Designing a Minibinder Against an HxlR Family Transcriptional Regulator

The target, an HxlR family transcriptional regulator: MTSSVTTYQCSVTATVDVAGGKWKPLIVHYLMDGTKRYGELRRLIGTVTQRSLTLQLRELELDGIVIREVFAEVPPRVEYTLTEFGRTLAPVLDAMKAWGDAYIERLGHPVLRESRADR

The starting design, a 70-residue minibinder: LRREYRRIVRRLIRRYRRYRRQYGLDEEDDDDVLVATLERVRAVVARRFGPEIGREVMDEMIDEYLDAPQ

Modelled complex:
Amino acid sequence: MTSSVTTYQCSVTATVDVAGGKWKPLIVHYLMDGTKRYGELRRLIGTVTQRSLTLQLRELELDGIVIREVFAEVPPRVEYTLTEFGRTLAPVLDAMKAWGDAYIERLGHPVLRESRADR
Amino acid sequence: LRREYRRIVRRLIRRYRRYRRQYGLDEEDDDDVLVATLERVRAVVARRFGPEIGREVMDEMIDEYLDAPQ
């Protein structure tokens, strides 16, 4: 893999650069149980645009997390599969989900934060 | 960048559009075919002009041909 060398102050930043954001965790999540077609991934995620999904998958491929395979049949098919290294993100995603669940629960409490007003 | 790769892009995208008209693809198949077409353009350009230019062409095609807010 030929990429720019990035210096990280904290290894957490490397994880965020590779697997963070709105769509990459979901993409990796859906690929954990096997190879998926491009159109299938888009349907499973539901609200992602073609542009966002394509960009996110391309970044994951460049970072060595997924492998893309194009089958030149009629009509052509595009499939994505997690690399062995990509599969090691599973516990990271589990931790992110657990924290996210707790955070969402916190937001369900009465609104005492600034800037909320009865307008 | 060279005008020649723009001709490659235009030709392959036109072929994709002709192809989807002929086969009446459903939404998931159409998604796959479009992405496969873009990757084919990237690969052809990368082989002729180098991988960096191939990467740049892919970025341009994503912006031009995929649904994205401007």
């Amino acid at each position: 893999m030929t990429s720019s060398v990035t210096t990280y102050q904290c290894s957490v930043t490397a994880t965020v650069d590779v697997a963070g954001g709105k769509w990459k965790p979901l993409i990796v999540h859906y690929l954990m149980d096997g190879t998926k077609r491009y159109g299938e991934l888009r349907r499973l995620i539901g609200t992602v645009t073609q542009r966002s999904l394509t960009l996110q998958l391309r970044e994951l491929e460049l970072d060595g997390i997924v492998i893309r395979e194009v089958f030149a049949e009629v009509p052509p098919r595009v499939e994505y599969t997690l690399t062995e290294f990509g599969r090691t993100l599973a516990p990271v995603l589990d931790a992110m989900k657990a924290w996210g669940d707790a955070y969402i629960e916190r937001l369900g409490h009465p609104v005492l934060r600034e800037s909320r007003a009865d307008r | 960048l060279r005008r020649e790769y723009r001709r490659i892009v235009r030709r392959l995208i036109r072929r994709y559009r002709r192809y989807r008209r002929q086969y009446g693809l459903d939404e998931e198949d159409d998604d796959d075919v479009l992405v496969a077409t873009l990757e084919r353009v990237r690969a052809v350009v990368a082989r002729r002009f180098g991988p960096e230019i191939g990467r740049e062409v892919m970025d341009e095609m994503i912006d031009e041909y995929l649904d994205a807010p401007q």

The site is rich in arginine, including target R37, R42, R43, R51, R58 and R68. Nonpolar surface comes from the target's helices (Y38, L55), strands (V70, V78) and a loop (V74, P75, P76). The binder faces the site mainly with its second and third helices. All structures and binding effects here are computed estimates, which only experiments could confirm. Residues belong to the binder unless introduced as the target's.

1. Y19N+I62R replaces a helix 1 tyrosine resting on target V74 and P75 and a helix 3 isoleucine against target R51, T54 and L55. Predicted binding is far weaker. No reliable complex emerges; both replacements plausibly sacrifice nonpolar packing, and R62 adds positive charge near target arginines.

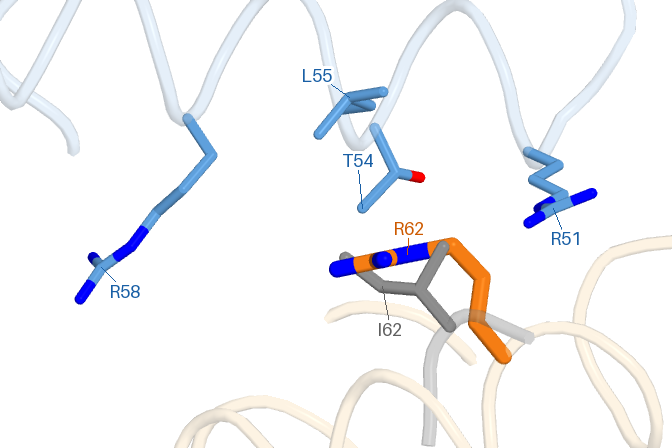
I62R beside target R51, T54, L55 and R58, with the old side chain gray, the new one orange and target residues blue. Each close-up shows one of several predicted models, with close polar atoms joined by dashes; a bond that most other predictions lack is treated as absent in the text.

2. L34G removes a helix 2 side chain that only grazes target Q50. The predicted loss is large, and the binder cannot be placed with confidence. So slight a contact explains little, but glycine may destabilize the helix.

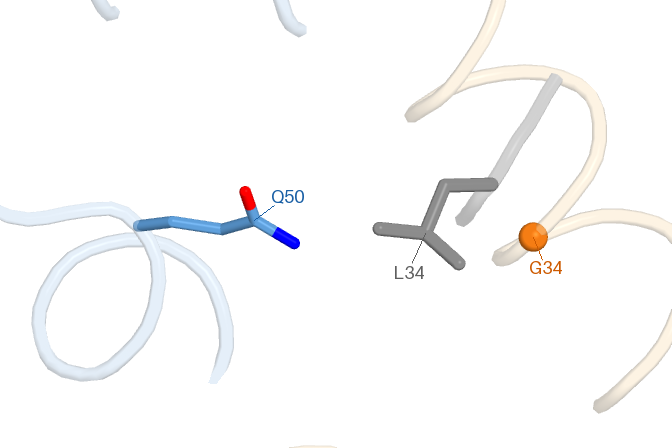
L34G beside target Q50.

3. E28Y+I62W puts aromatic rings in place of E28, which lies against target G39 and pairs with target R43, and the packing residue I62. The variant underperforms in silico. Its binding mode is uncertain; lost charge pairing or crowding could be responsible.

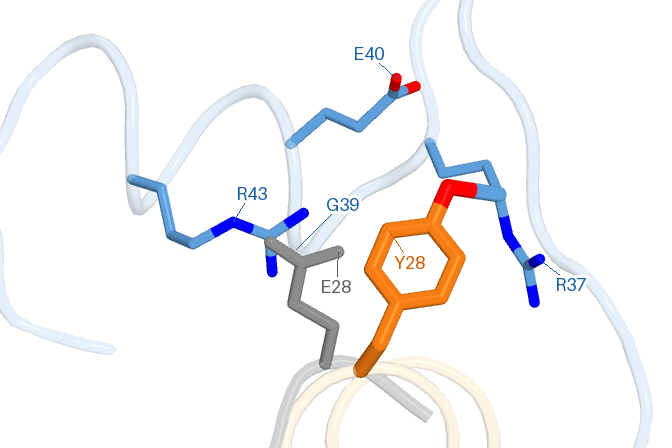
E28Y with target R37, G39, E40 and R43.

4. V33H+V35L+A68L alters two helix 2 valines, V33 on target P76 and V35 on target Y38 and V78, plus a tail alanine without a steady partner. A large predicted loss follows. With no dependable model of the complex, the cause is unresolved.

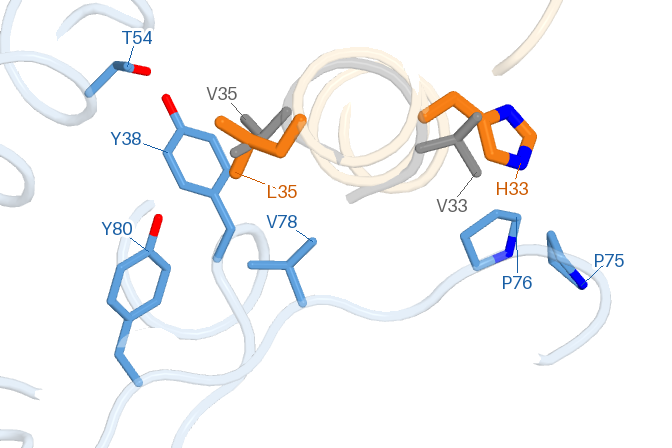
V35L and V33H near target Y38, P76 and V78.

5. Y19L+D32N changes the tyrosine on the target loop and neutralizes D32, which pairs with target R37 and hydrogen-bonds to the backbone of target G39. Predicted binding is much weaker, with no trustworthy placement. Losing the ring, the charge or both may matter here.

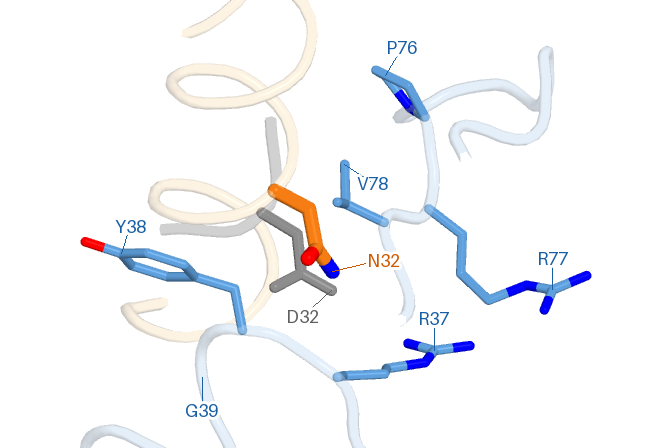
D32N near target R37, G39 and R77.

6. E39Y replaces a helix 2 glutamate that touches target V70 and forms a salt bridge with target R68. It far outperforms the starting design in silico and becomes the best design so far. Y39 lies against target R68. Elsewhere, E27 pairs with target R42 and D67 engages target T49 and Q50, while M58 leaves target R58. The ring may help by reseating the binder.

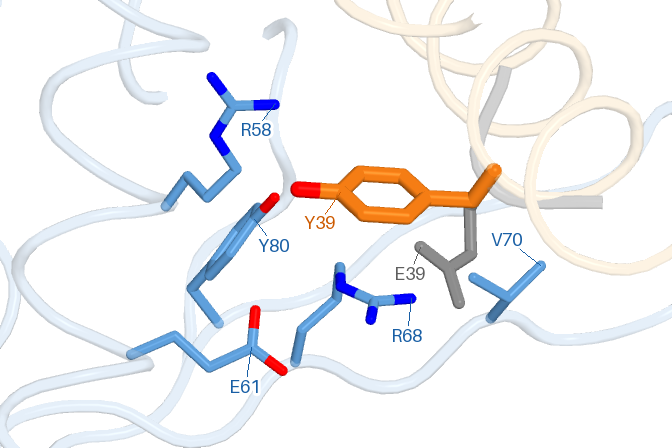
E39Y among target R58, E61, R68, V70 and Y80.

7. I53V+A68V changes a helix 3 residue and a tail residue, neither in lasting contact with the target. The result is a predicted gain, and both are kept. Neither valine engages the target, and A36 loses target P76, so the contacts do not explain the improvement.

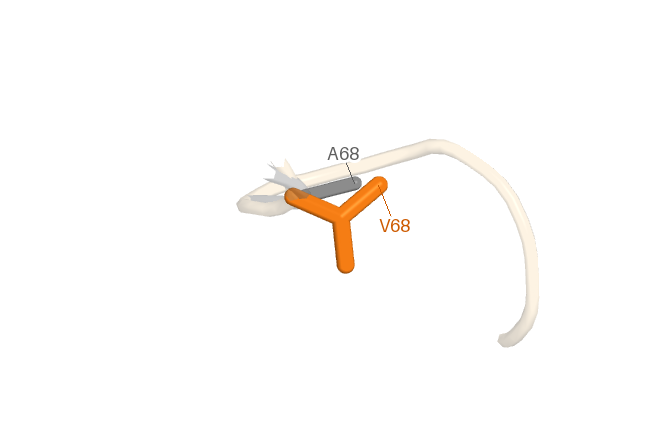
A68V, with no target residue close enough to draw.

8. V33L+V35L enlarges the valines on target P76 and on target Y38 and V78. Predicted binding is about the same, so the valines stay. The leucines keep those partners and L35 also reaches target T54. This tolerance hints that H33 or L68 caused the loss in trial 4, although the background differs.

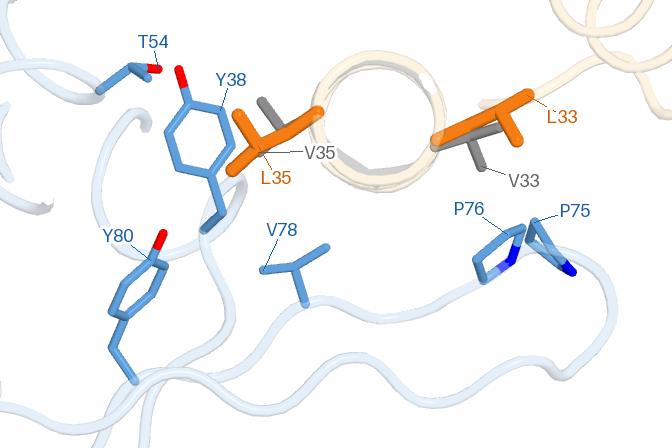
V35L and V33L near target Y38, T54, P76 and V78.

9. V35F+A36I adds bulk at V35, on target Y38 and V78, and at A36, which skims target V70, P76 and V78. The pair heavily underperforms in silico. No convincing complex forms, perhaps because this face of helix 2 lacks room for both larger groups.

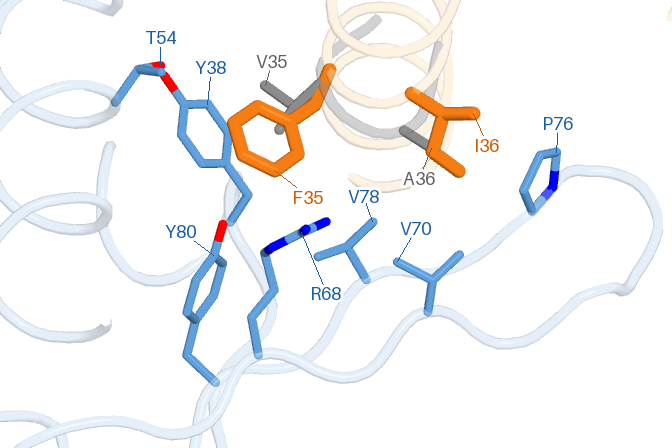
V35F and A36I near target Y38, V70, P76 and V78.

10. Y23L+D63E+L66G affects Y23 on target V74, D63 paired with target R51, and L66 against target Q50, R51 and T54. The predicted loss is large. E63 keeps the salt bridge, but L23 hardly reaches its partner, G66 offers only a backbone hydrogen bond to target R51, and D67 loses its hydrogen bonds to target Q50. Reduced packing is the likely cause.

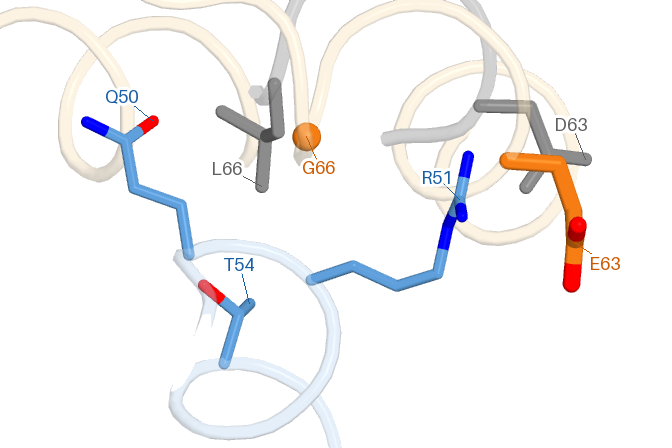
L66G and D63E with target Q50, R51 and T54.

11. V33A+V35I+R42E changes the valines on target P76, Y38 and V78, along with binder R42, which sits near the likewise positive target R68. Predicted binding is stronger, and all three join the best design so far. A33 and I35 keep the valines' partners. E42 takes over from D59 in pairing with target R58, which Y39 now also touches and hydrogen-bonds. Turning repulsion into attraction is a plausible reason, though no replacement is isolated.

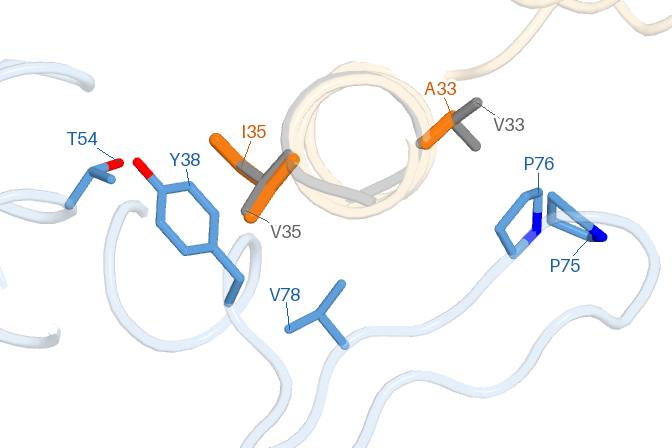
V35I and V33A near target Y38, P76 and V78.

12. L25P+L66M+D67L alters loop positions: L25 brushes target P75, L66 covers target Q50, R51 and T54, and D67 hydrogen-bonds to the backbone of target Q50 and R51. This variant underperforms in silico by a wide margin. M66 preserves the packing, but P25 has no steady partner and L67 only grazes target R51. The missing hydrogen bonds probably contribute.

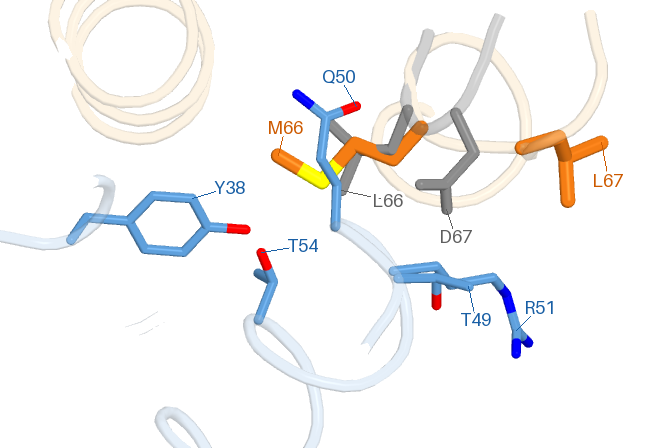
L66M and D67L near target T49, Q50, R51 and T54.

13. Y19F+D31M+E42G takes the hydroxyl from Y19 on the target loop and removes two acids: D31, bonded to target R42 and Q50, and E42, paired with target R58. Predicted binding is far weaker. F19 retains target V74 and P75, M31 touches only target Y38, and G42 has no lasting contact. Lost salt bridges likely matter, even though D59 returns to target R58.

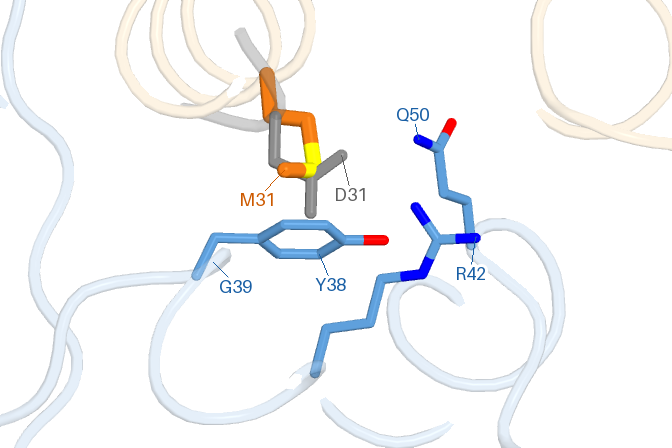
D31M with target Y38, G39, R42 and Q50.

14. Y19L+D32N+D63V repeats the replacements of trial 5 and also removes the acid paired with target R51. Predicted binding is essentially unchanged, and none is kept. L19 touches target V74, N32 hydrogen-bonds to the backbone of target Y38 and G39, and the V63 backbone bonds to target R51. These bonds may offset the lost salt bridges. The contrast with trial 5 could reflect the replacements adopted since, or V63.

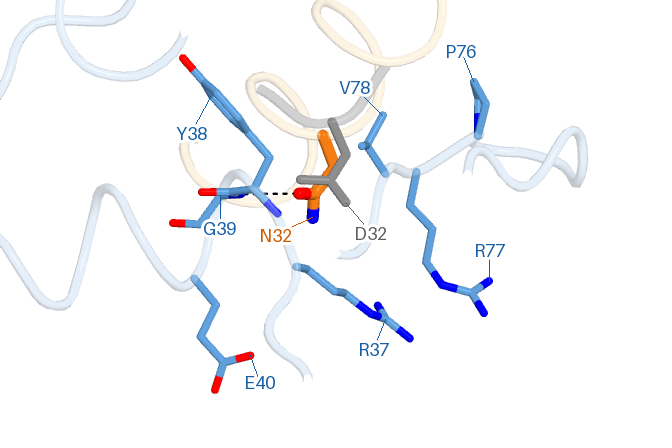
D32N near target R37, Y38, G39 and R77.

15. E28Q+D31G neutralizes E28, now paired with target R37 and R43, and D31, paired with target R42. A large predicted loss results. Q28 disengages, G31 scarcely meets target Y38 and Q50, and Y19 slips off target V74 and P75. The acids appear to anchor this end of helix 2, which glycine may also loosen.

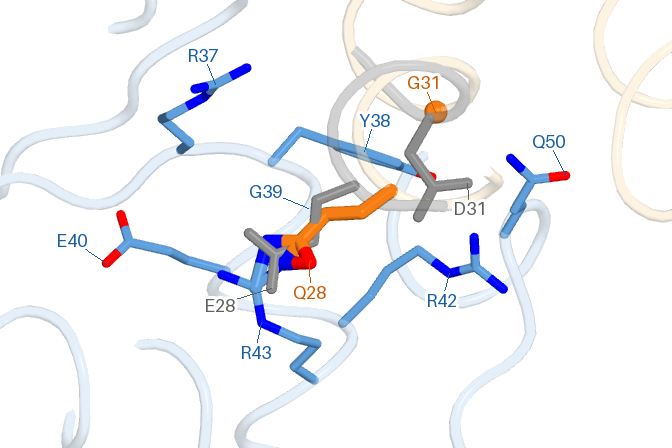
D31G and E28Q near target R37, Y38, R42, R43 and Q50.

16. V41A trims a helix 2 residue with no regular target partner. The variant performs about equally in silico, and V41 stays. Alanine makes no steady contact either, suggesting that this position contributes little to the interface.

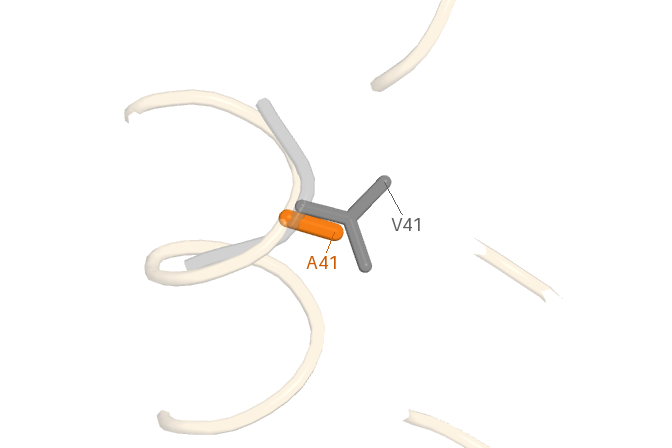
V41A, with no target residue near enough to show.

17. D29W+D67T replaces D29, which pairs with target R37 and touches target P75, and D67, which holds the backbone of target Q50 and R51. Predicted binding is weaker. W29 spreads over target R37, P75 and R77, T67 merely rests on target R51, and E28 approaches the likewise negative target E40. The added packing apparently cannot repay the lost polar bonds.

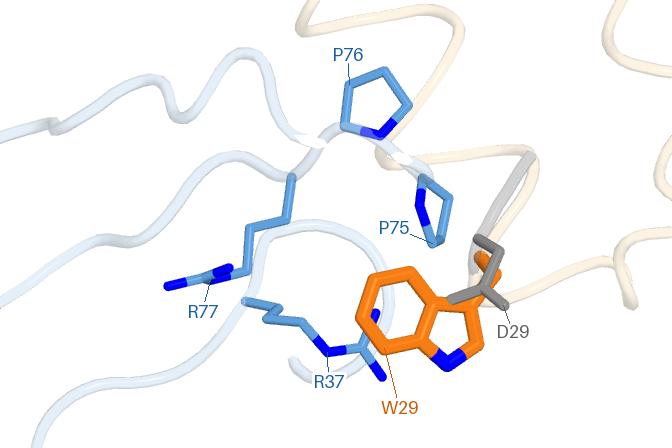
D29W with target R37, P75, P76 and R77.

18. Y39Q+E42Q+I62E changes the tyrosine and glutamate holding target R58 and the isoleucine on target R51, T54 and L55. The outcome is a large predicted loss. Q39 hydrogen-bonds to target R68, Q42 loses contact, and E62 pairs with target R58. These new bonds seem a poor exchange for aromatic and aliphatic packing.

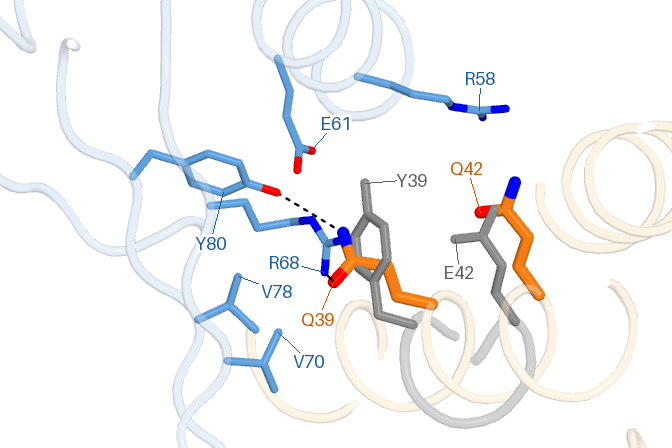
Y39Q and E42Q near target R58, E61 and R68.

19. E28I+I62T removes the acid paired with target R37 and R43 and makes the residue on target R51, T54 and L55 smaller and more polar. It greatly underperforms the best design so far in silico. I28 meets target P75 instead, T62 only brushes target R51, and D29 switches to target R43. The binder probably shifts as both anchors weaken.

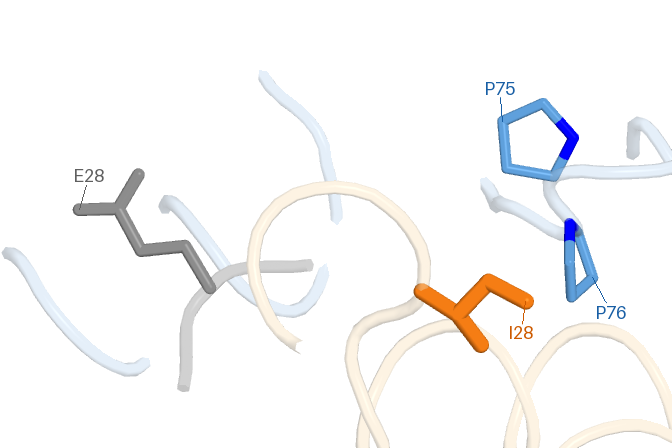
E28I near target P75 and P76, with the old binder laid onto the new pose.

The best design overall comes from trial 11 and carries V33A+V35I+E39Y+R42E+I53V+A68V. Its predicted binding is far stronger than that of the starting design, and its interface is modelled with confidence.

The final sequence: LRREYRRIVRRLIRRYRRYRRQYGLDEEDDDDALIATLYRVEAVVARRFGPEVGREVMDEMIDEYLDVPQ

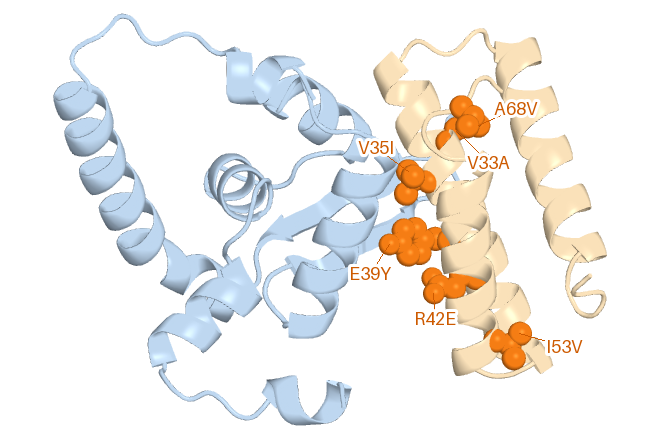
The final complex, with the target pale blue, the binder pale orange and side chains that differ from the start as orange spheres.

The predictions favor a binder that meets this target's arginines with acids and its nonpolar patches with moderately sized hydrophobic groups. E28, D29, D31 and D32 face target R37, R42 and R43, and E42 faces target R58. Tyrosine at position 39, against target R58 and R68, is the only replacement with an isolated predicted gain. Packing comes from Y19 and a small aliphatic residue at 33 on the target loop, a branched aliphatic residue at 35 on target Y38 and V78, and I62 and L66 around target R51 and T54. Aspartate at 67 holds the backbone of target Q50 and R51.

The predictions disfavor glycine at 34 and, on the evidence of combined replacements only, glycine at 31 or 66, heavy bulk at 35 and 36, polar or oversized residues at 62, and loss of the acids at 28, 31 or 67. The charges at 32 and 63 appear more negotiable in the final design, where hydrogen bonds may stand in for them.